User: The target is a DUF2442 domain-containing protein from the Pseudomonas fluorescens group.

Target sequence: MDEYVSESTLIPEMPDLFERLELNVDYEITFKDKEALVGQLSLDVNEGRWEASIYSVKLGRRRTFQPDEVLSVTRLGVGLIWSSGEFL

Starting minibinder: SSEEARLRVAQRIAARLGEIVGRKLEEGGVSSITLKEYFKMLVVVSEYSKSKDPELKNLASKIEKAGTQDEKARYIFEFLRAVARLQ

Modelled complex:
Amino acid sequence: MDEYVSESTLIPEMPDLFERLELNVDYEITFKDKEALVGQLSLDVNEGRWEASIYSVKLGRRRTFQPDEVLSVTRLGVGLIWSSGEFL
Amino acid sequence: SSEEARLRVAQRIAARLGEIVGRKLEEGGVSSITLKEYFKMLVVVSEYSKSKDPELKNLASKIEKAGTQDEKARYIFEFLRAVARLQ
């Protein structure tokens, strides 16, 4: 007997922060601990939890993070696109 | 709890997403793919990671060895097409 498996079983509900992100776009992410990094983003799910990673070529630094660590996201050339506690 | 049920769902995702992403790649290139679409493609690749199908194994190797994000995204797209064609 097969278990019920749906598309949502394979793809957990995406946090609002990640819904607005595009491939191969540079973002500036300011974290709640005051670090700021500029780079492109990648997403992953690890054991049911969403993770994001930003790689800064300028600093040679990669940071893996959860949405609750983010203070704000700016799309370079556009402006602020998301901030902590904002509802849209 | 069947692995077969997950593969069936992933195959449906591959078919539908392949249509959408295929048009985007032809019209706008890799940059027109959203991170959400890209992640969904990676889920399909992950679900089929243990497949013994020779075409899928070859594409998985190309994905791993891709030298640019553009090249990698295109091989992932081809992987989805191959999944959609499975019997």
């Amino acid at each position: 007997m097969d278990e019920y498996v749906s598309e949502s079983t394979l793809i957990p509900e995406m946090p609002d922060l990640f819904e607005r992100l595009e491939l191969n776009v540079d973002y500036e992410i300011t974290f709640k601990d005051k670090e700021a990094l500029v780079g492109q983003l990648s997403l992953d799910v690890n054991e049911g939890r969403w993770e994001a990673s930003i790689y800064s070529v300028k600093l040679g630094r990669r940071r893996t993070f959860q949405p609750d660590e983010v203070l704000s996201v700016t799309r370079l050339g556009v402006g602020l696109i998301w901030s902590s506690g904002e509802f849209l | 709890s069947s692995e077969e049920a997950r593969l069936r769902v992933a195959q449906r995702i591959a078919a539908r997403l392949g249509e959408i992403v295929g048009r985007k790649l032809e019209e706008g290139g890799v940059s027109s793919i959203t991170l959400k679409e890209y992640f969904k493609m990676l889920v399909v690749v992950s679900e089929y990671s243990k497949s013994k199908d020779p075409e899928l194994k070859n594409l998985a190797s190309k994905i791993e060895k891709a030298g640019t994000q553009d090249e990698k995204a295109r091989y992932i797209f081809e992987f989805l097409r191959a999944v959609a064609r499975l019997q």

Where does the binder sit?

Advisor: Its first two helices meet target residues V5, E7 and L10 and a hydrophobic surface around target L23, L43 and W50. All structures and binding effects here are computed, with no binder made or measured. Each design modifies the parent sequence, the best so far.

User: What does the substitution I13Y do?

Advisor: Binder I13, in helix 1, rests against target E7. The design is predicted to bind far worse. No reliable pose emerges, perhaps because the ring does not fit.

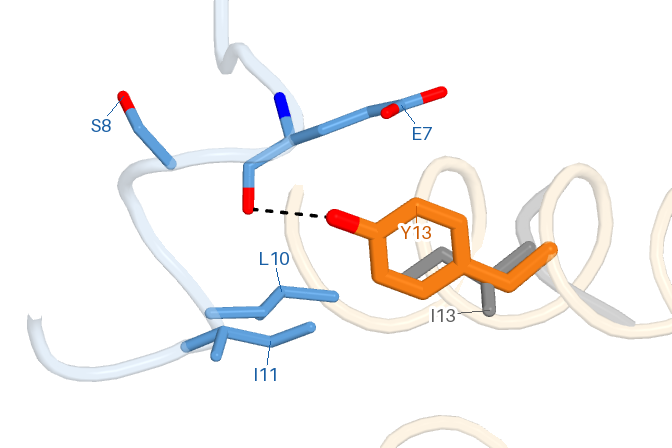
I13Y near target E7, L10 and I11, with the old side chain gray, the new one orange and target residues blue. In every panel, a dashed line is a polar contact in that particular model; only those that persist from model to model count as bonds in the text.

User: And L35K with Q69Y?

Advisor: Binder L35, in helix 2, contacts target L21, E22, L23, L41 and L43, while binder Q69, in helix 4, grazes target L23 and N24. The pair is computed to be favorable and gives the new parent sequence. The lysine hydrogen-bonds to the backbone of target E19 and L21, and the tyrosine lies against target L23 and N24. Either could explain the gain.

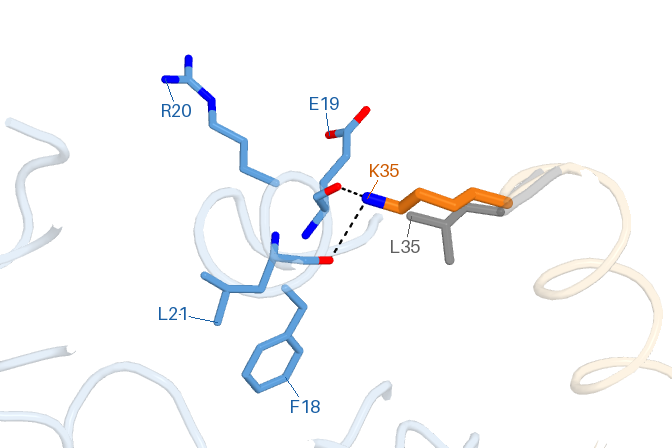
L35K near target E19 and L21, with the old binder overlaid on the new pose.

User: What about A10E?

Advisor: Binder A10, in helix 1, only brushes target L10. This design is expected to be a much weaker binder. The glutamate makes little contact, and neighboring residues lose contacts with target E3, V5 and L10. This acidic stretch may repel the added charge.

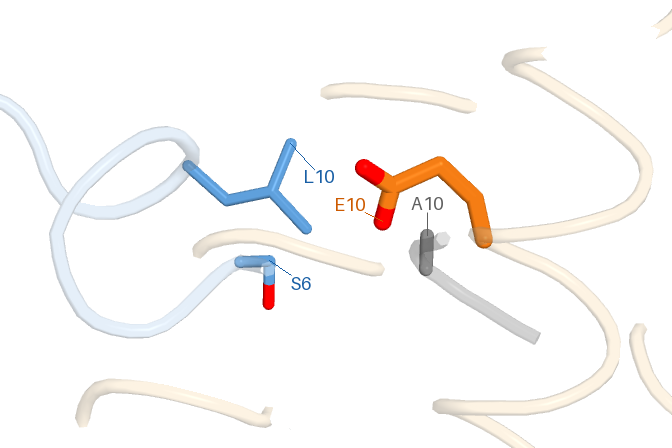
A10E beside target S6 and L10.

User: And A10I, L42W and A66D together?

Advisor: Binder A10 skims target L10, binder L42 in helix 2 meets target L43 and W50, and binder A66, in a loop, has no stable contact. The design is far inferior by the score and has no dependable pose. Tryptophan may crowd the interface, but no substitution is isolated.

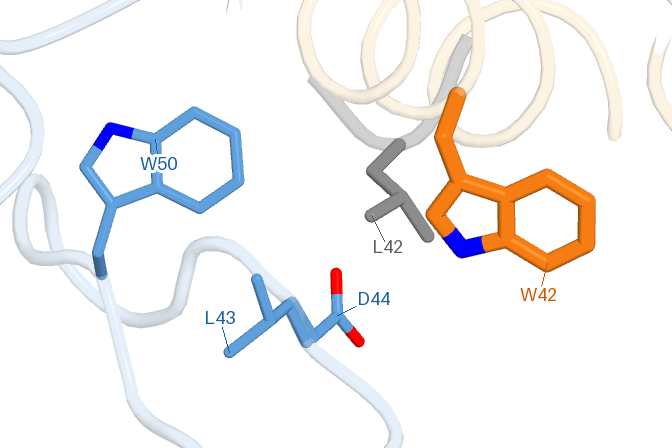
L42W near target L43, D44 and W50.

User: What does L42V do?

Advisor: It shortens the same leucine facing target L43 and W50. The design is predicted to bind better and becomes the parent sequence. Valine contacts target D44, while the backbones of binder A66 and Y69 gain hydrogen bonds to target R62 and Q40. A smaller residue may let the binder settle closer.

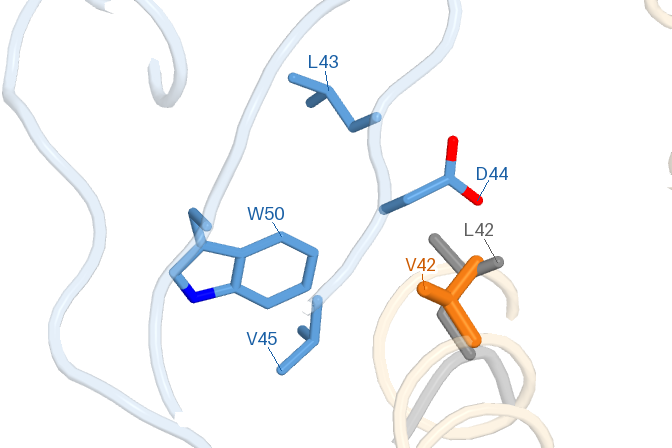
L42V among target L43, D44, V45 and W50.

User: And Y69H?

Advisor: Binder Y69 touches target L23 and N24, and its backbone bonds to target Q40. Predicted binding is about the same, so tyrosine stays. Histidine keeps these contacts, suggesting either ring serves.

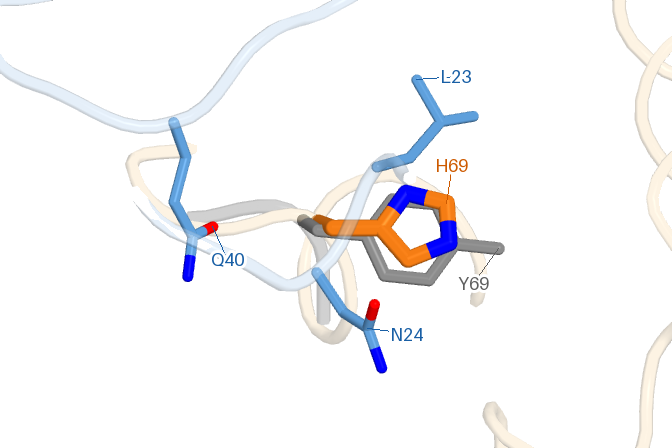
Y69H beside target L23, N24 and Q40.

User: How about V9A?

Advisor: Binder V9, in helix 1, covers target V5, S6, E7 and L10. The design is comparable by the score, and valine remains. Alanine reaches only target V5 and L10, but new hydrogen bonds from binder R8 and R12 to the target backbone may compensate.

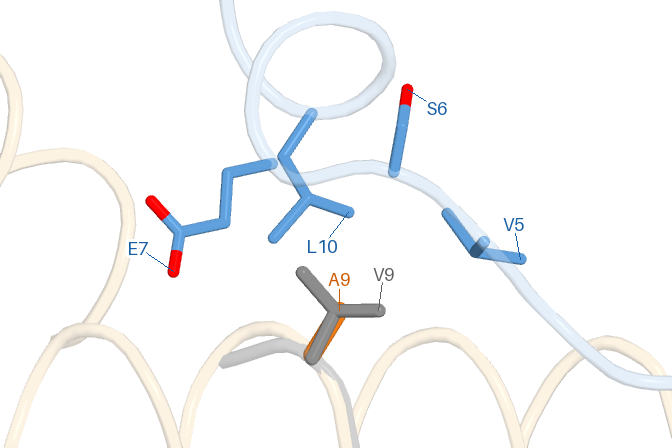
V9A near target V5, S6, E7 and L10.

User: What happens with R6W?

Advisor: Binder R6, in helix 1, leans on target L10. The substitution is computed to be strongly unfavorable. Tryptophan keeps that contact while binder V9 loses its own with that leucine, so the ring may disturb nearby packing.

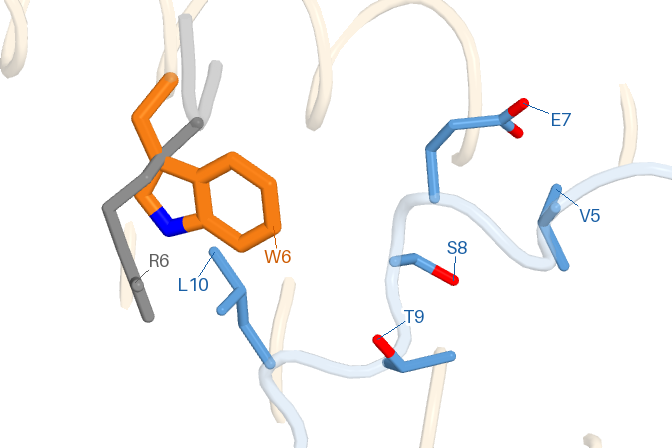
R6W near target V5, T9 and L10.

User: And I13H?

Advisor: This again replaces the isoleucine against target E7. Much weaker binding is expected. Histidine touches target L10 instead, and binder V9 loses target S6. Together with the tyrosine result, this suggests rings fit poorly here.

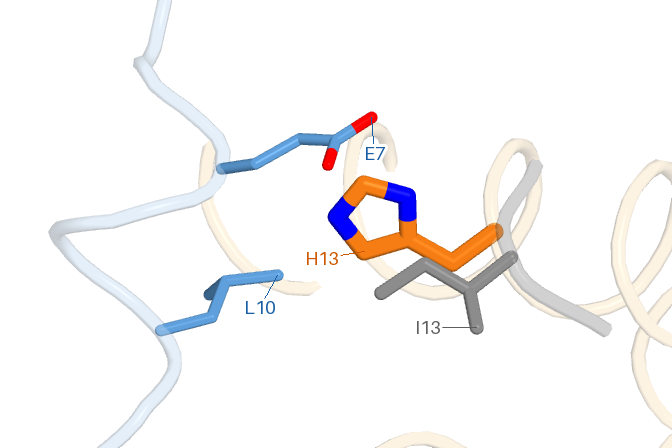
I13H beside target E7 and L10.

User: What about K35R?

Advisor: Binder K35 bonds to the backbone of target E19 and L21 and touches target L23. The change is computed to be roughly neutral, and lysine stays. Arginine keeps those bonds, which may be what matters, though contacts with target L23, S42 and R62 drop away.

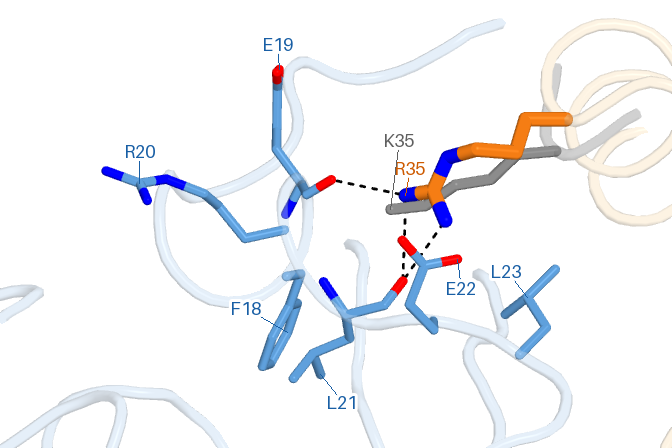
K35R near target E19, L21 and L23.

User: And K72A?

Advisor: Binder K72, in helix 4, hydrogen-bonds to target S42 and forms a salt bridge with target D44. The design is predicted to bind worse. Alanine holds neither contact, probably because it is too short.

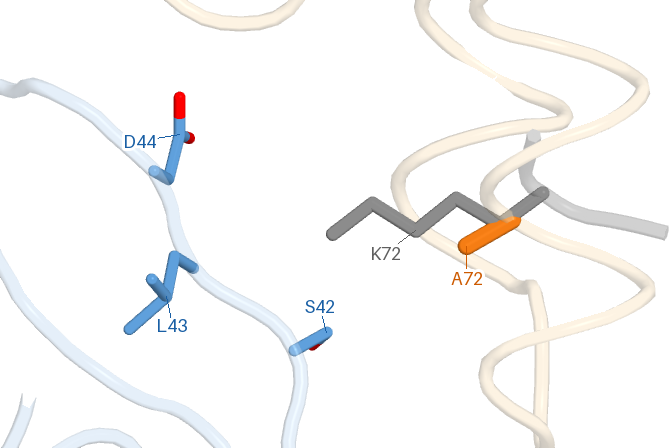
K72A near target S42, L43 and D44.

User: What does V43W do?

Advisor: Binder V43, in helix 2, nestles against target L10 and I11. The result is inferior by the score. Tryptophan touches both, but binder S46 loses its bond to target V45, and binder E47 leaves target L10. The bulk may push the helix outward.

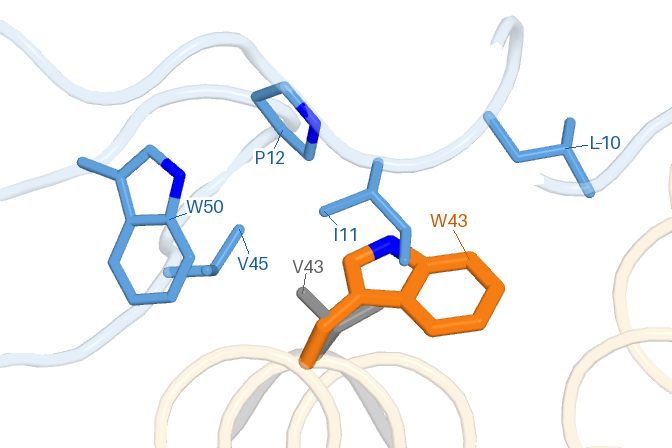
V43W among target L10, I11, V45 and W50.

User: And F39D with V43L?

Advisor: Binder F39, in helix 2, sits against target M14, L43 and W50, and binder V43 against target L10 and I11. Far worse binding is predicted, with no reliable pose. Putting a charge on that hydrophobic patch is a likely cause, although the leucine may contribute.

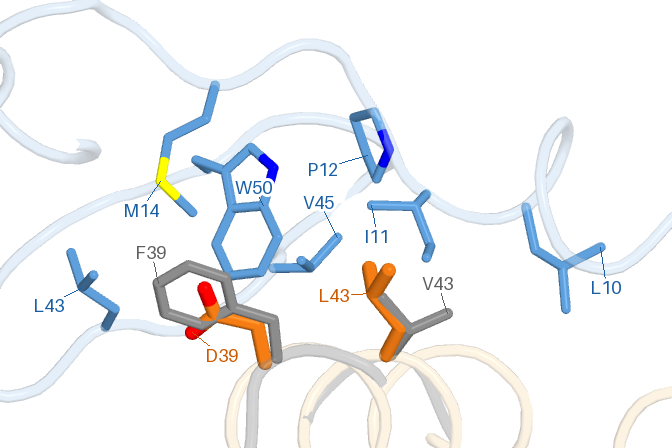
F39D and V43L overlaid on the earlier pose, near target L10, I11, M14, L43 and W50.

User: What about S49R, K72Y and I76V?

Advisor: Binder S49, in a loop, and I76, in helix 4, lack stable contacts, while binder K72 engages target S42 and D44. The design is expected to be a stronger binder, and all three carry forward. The arginine forms a salt bridge with target D44 and bonds to the backbone of target V45. The tyrosine lies against target S42, D44 and Y55, hydrogen-bonding to that aspartate and the target L43 backbone. The valine stays out of contact. Arginine may take over the charge pairing while tyrosine adds packing, but their effects are not separated.

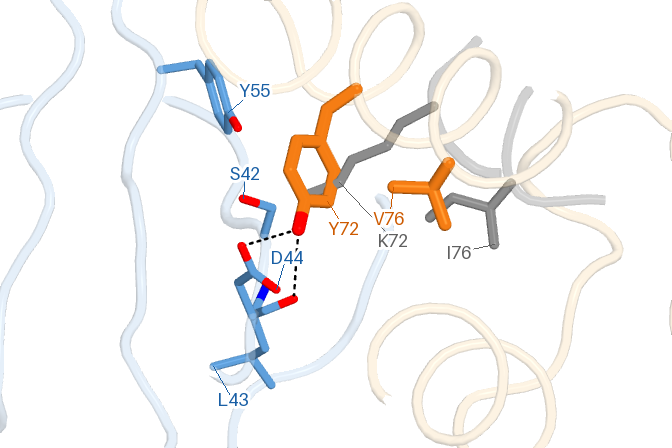
K72Y and I76V, with target S42, L43, D44 and Y55.

User: And A73V?

Advisor: Binder A73, in helix 4, has no lasting target contact. The design is superior by the score and becomes the parent sequence. Valine has none either, but binder Y69 now reaches target L41 and Y55, suggesting an indirect effect on helix placement.

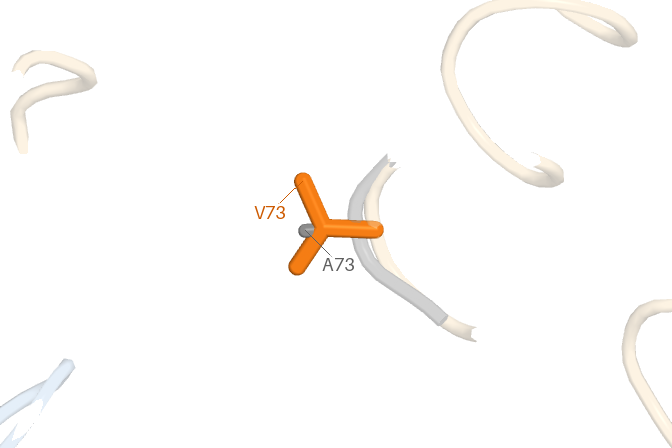
A73V, with no target residue near enough to draw.

User: How about R6M, V30T and T68A?

Advisor: Binder R6 contacts target V5 and L10. In the binder's loops, V30 grazes target N24, and T68 grazes target Y55 and V57. The combination is computed to be highly unfavorable. Methionine keeps the arginine's contacts, but binder S31, A66 and Y69 lose target N24, R62 and L41, respectively. The loops may shift, though no single substitution can be blamed.

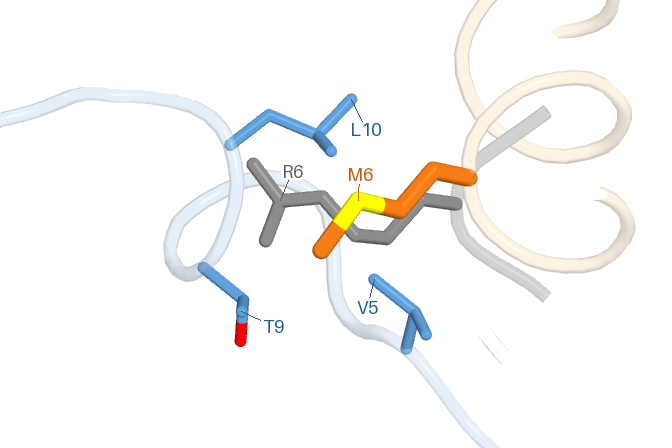
R6M near target V5, T9 and L10.

User: What does S31L do?

Advisor: Binder S31, in a loop, rests on target N24. The design is predicted to bind much worse. Leucine finds no stable contact, and binder Y69 loses target L41, S42 and Y55. The larger residue may unseat this region.

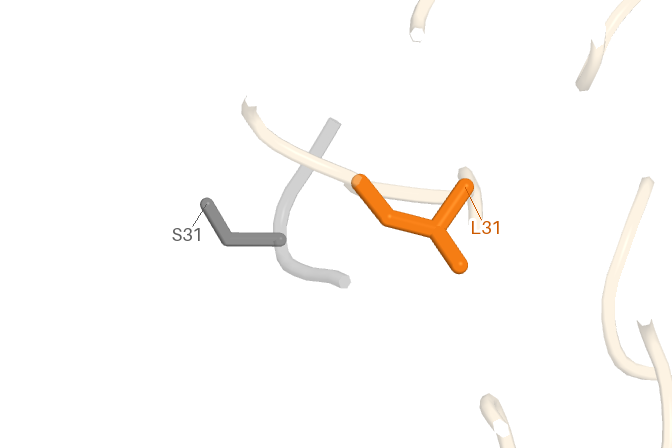
S31L, with the old binder overlaid on the new pose and no target residue near enough to draw.

User: And V43I, R49T and Y69L?

Advisor: Binder V43 meets target L10 and I11, binder R49 holds target D44 and V45, and binder Y69 spans target N24, Q40, L41, S42 and Y55. A weaker binder is expected. Isoleucine adds target V45, but threonine loses the arginine's contacts and leucine misses target L41 and Y55. Those losses plausibly outweigh the addition.

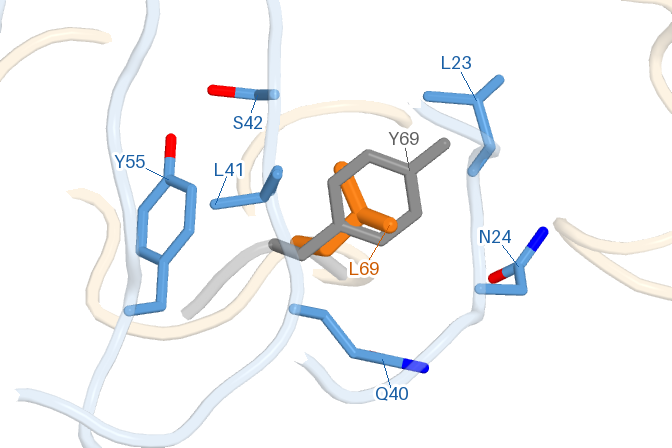
Y69L among target N24, Q40, L41, S42 and Y55.

User: Which design is best overall?

Advisor: The one carrying L35K, L42V, S49R, Q69Y, K72Y, A73V and I76V. It is predicted to bind far better than the start, with a confidently modelled interface.

Final sequence: SSEEARLRVAQRIAARLGEIVGRKLEEGGVSSITKKEYFKMVVVVSEYRKSKDPELKNLASKIEKAGTYDEYVRYVFEFLRAVARLQ

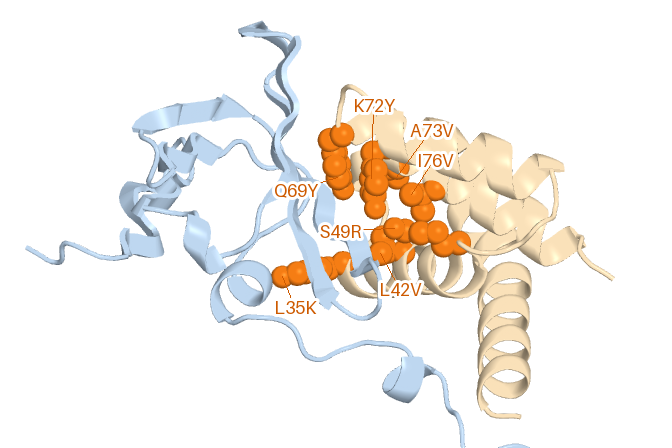
The final complex, with the target pale blue, the binder pale orange and side chains changed from the start as orange spheres.

User: What does this target want from a binder?

Advisor: The predictions favor compact hydrophobic residues at binder positions 13 and 43, against target E7, L10 and I11, and valine at 42. They support keeping binder F39 on the patch formed by target M14, L43 and W50. Lysine or arginine suits binder position 35, donating hydrogen bonds to the target backbone.

The favored combination also has rings at binder 69 and 72 across the target's strands, arginine at 49 facing target D44, and valine at 73 as apparent indirect support, although the gains at 35, 49, 69 and 72 come only from grouped substitutions.

On the binder, the predictions disfavor rings at 13, tryptophan at 6 or 43, glutamate at 10, leucine at 31, alanine at 72 and, less certainly, aspartate at 39.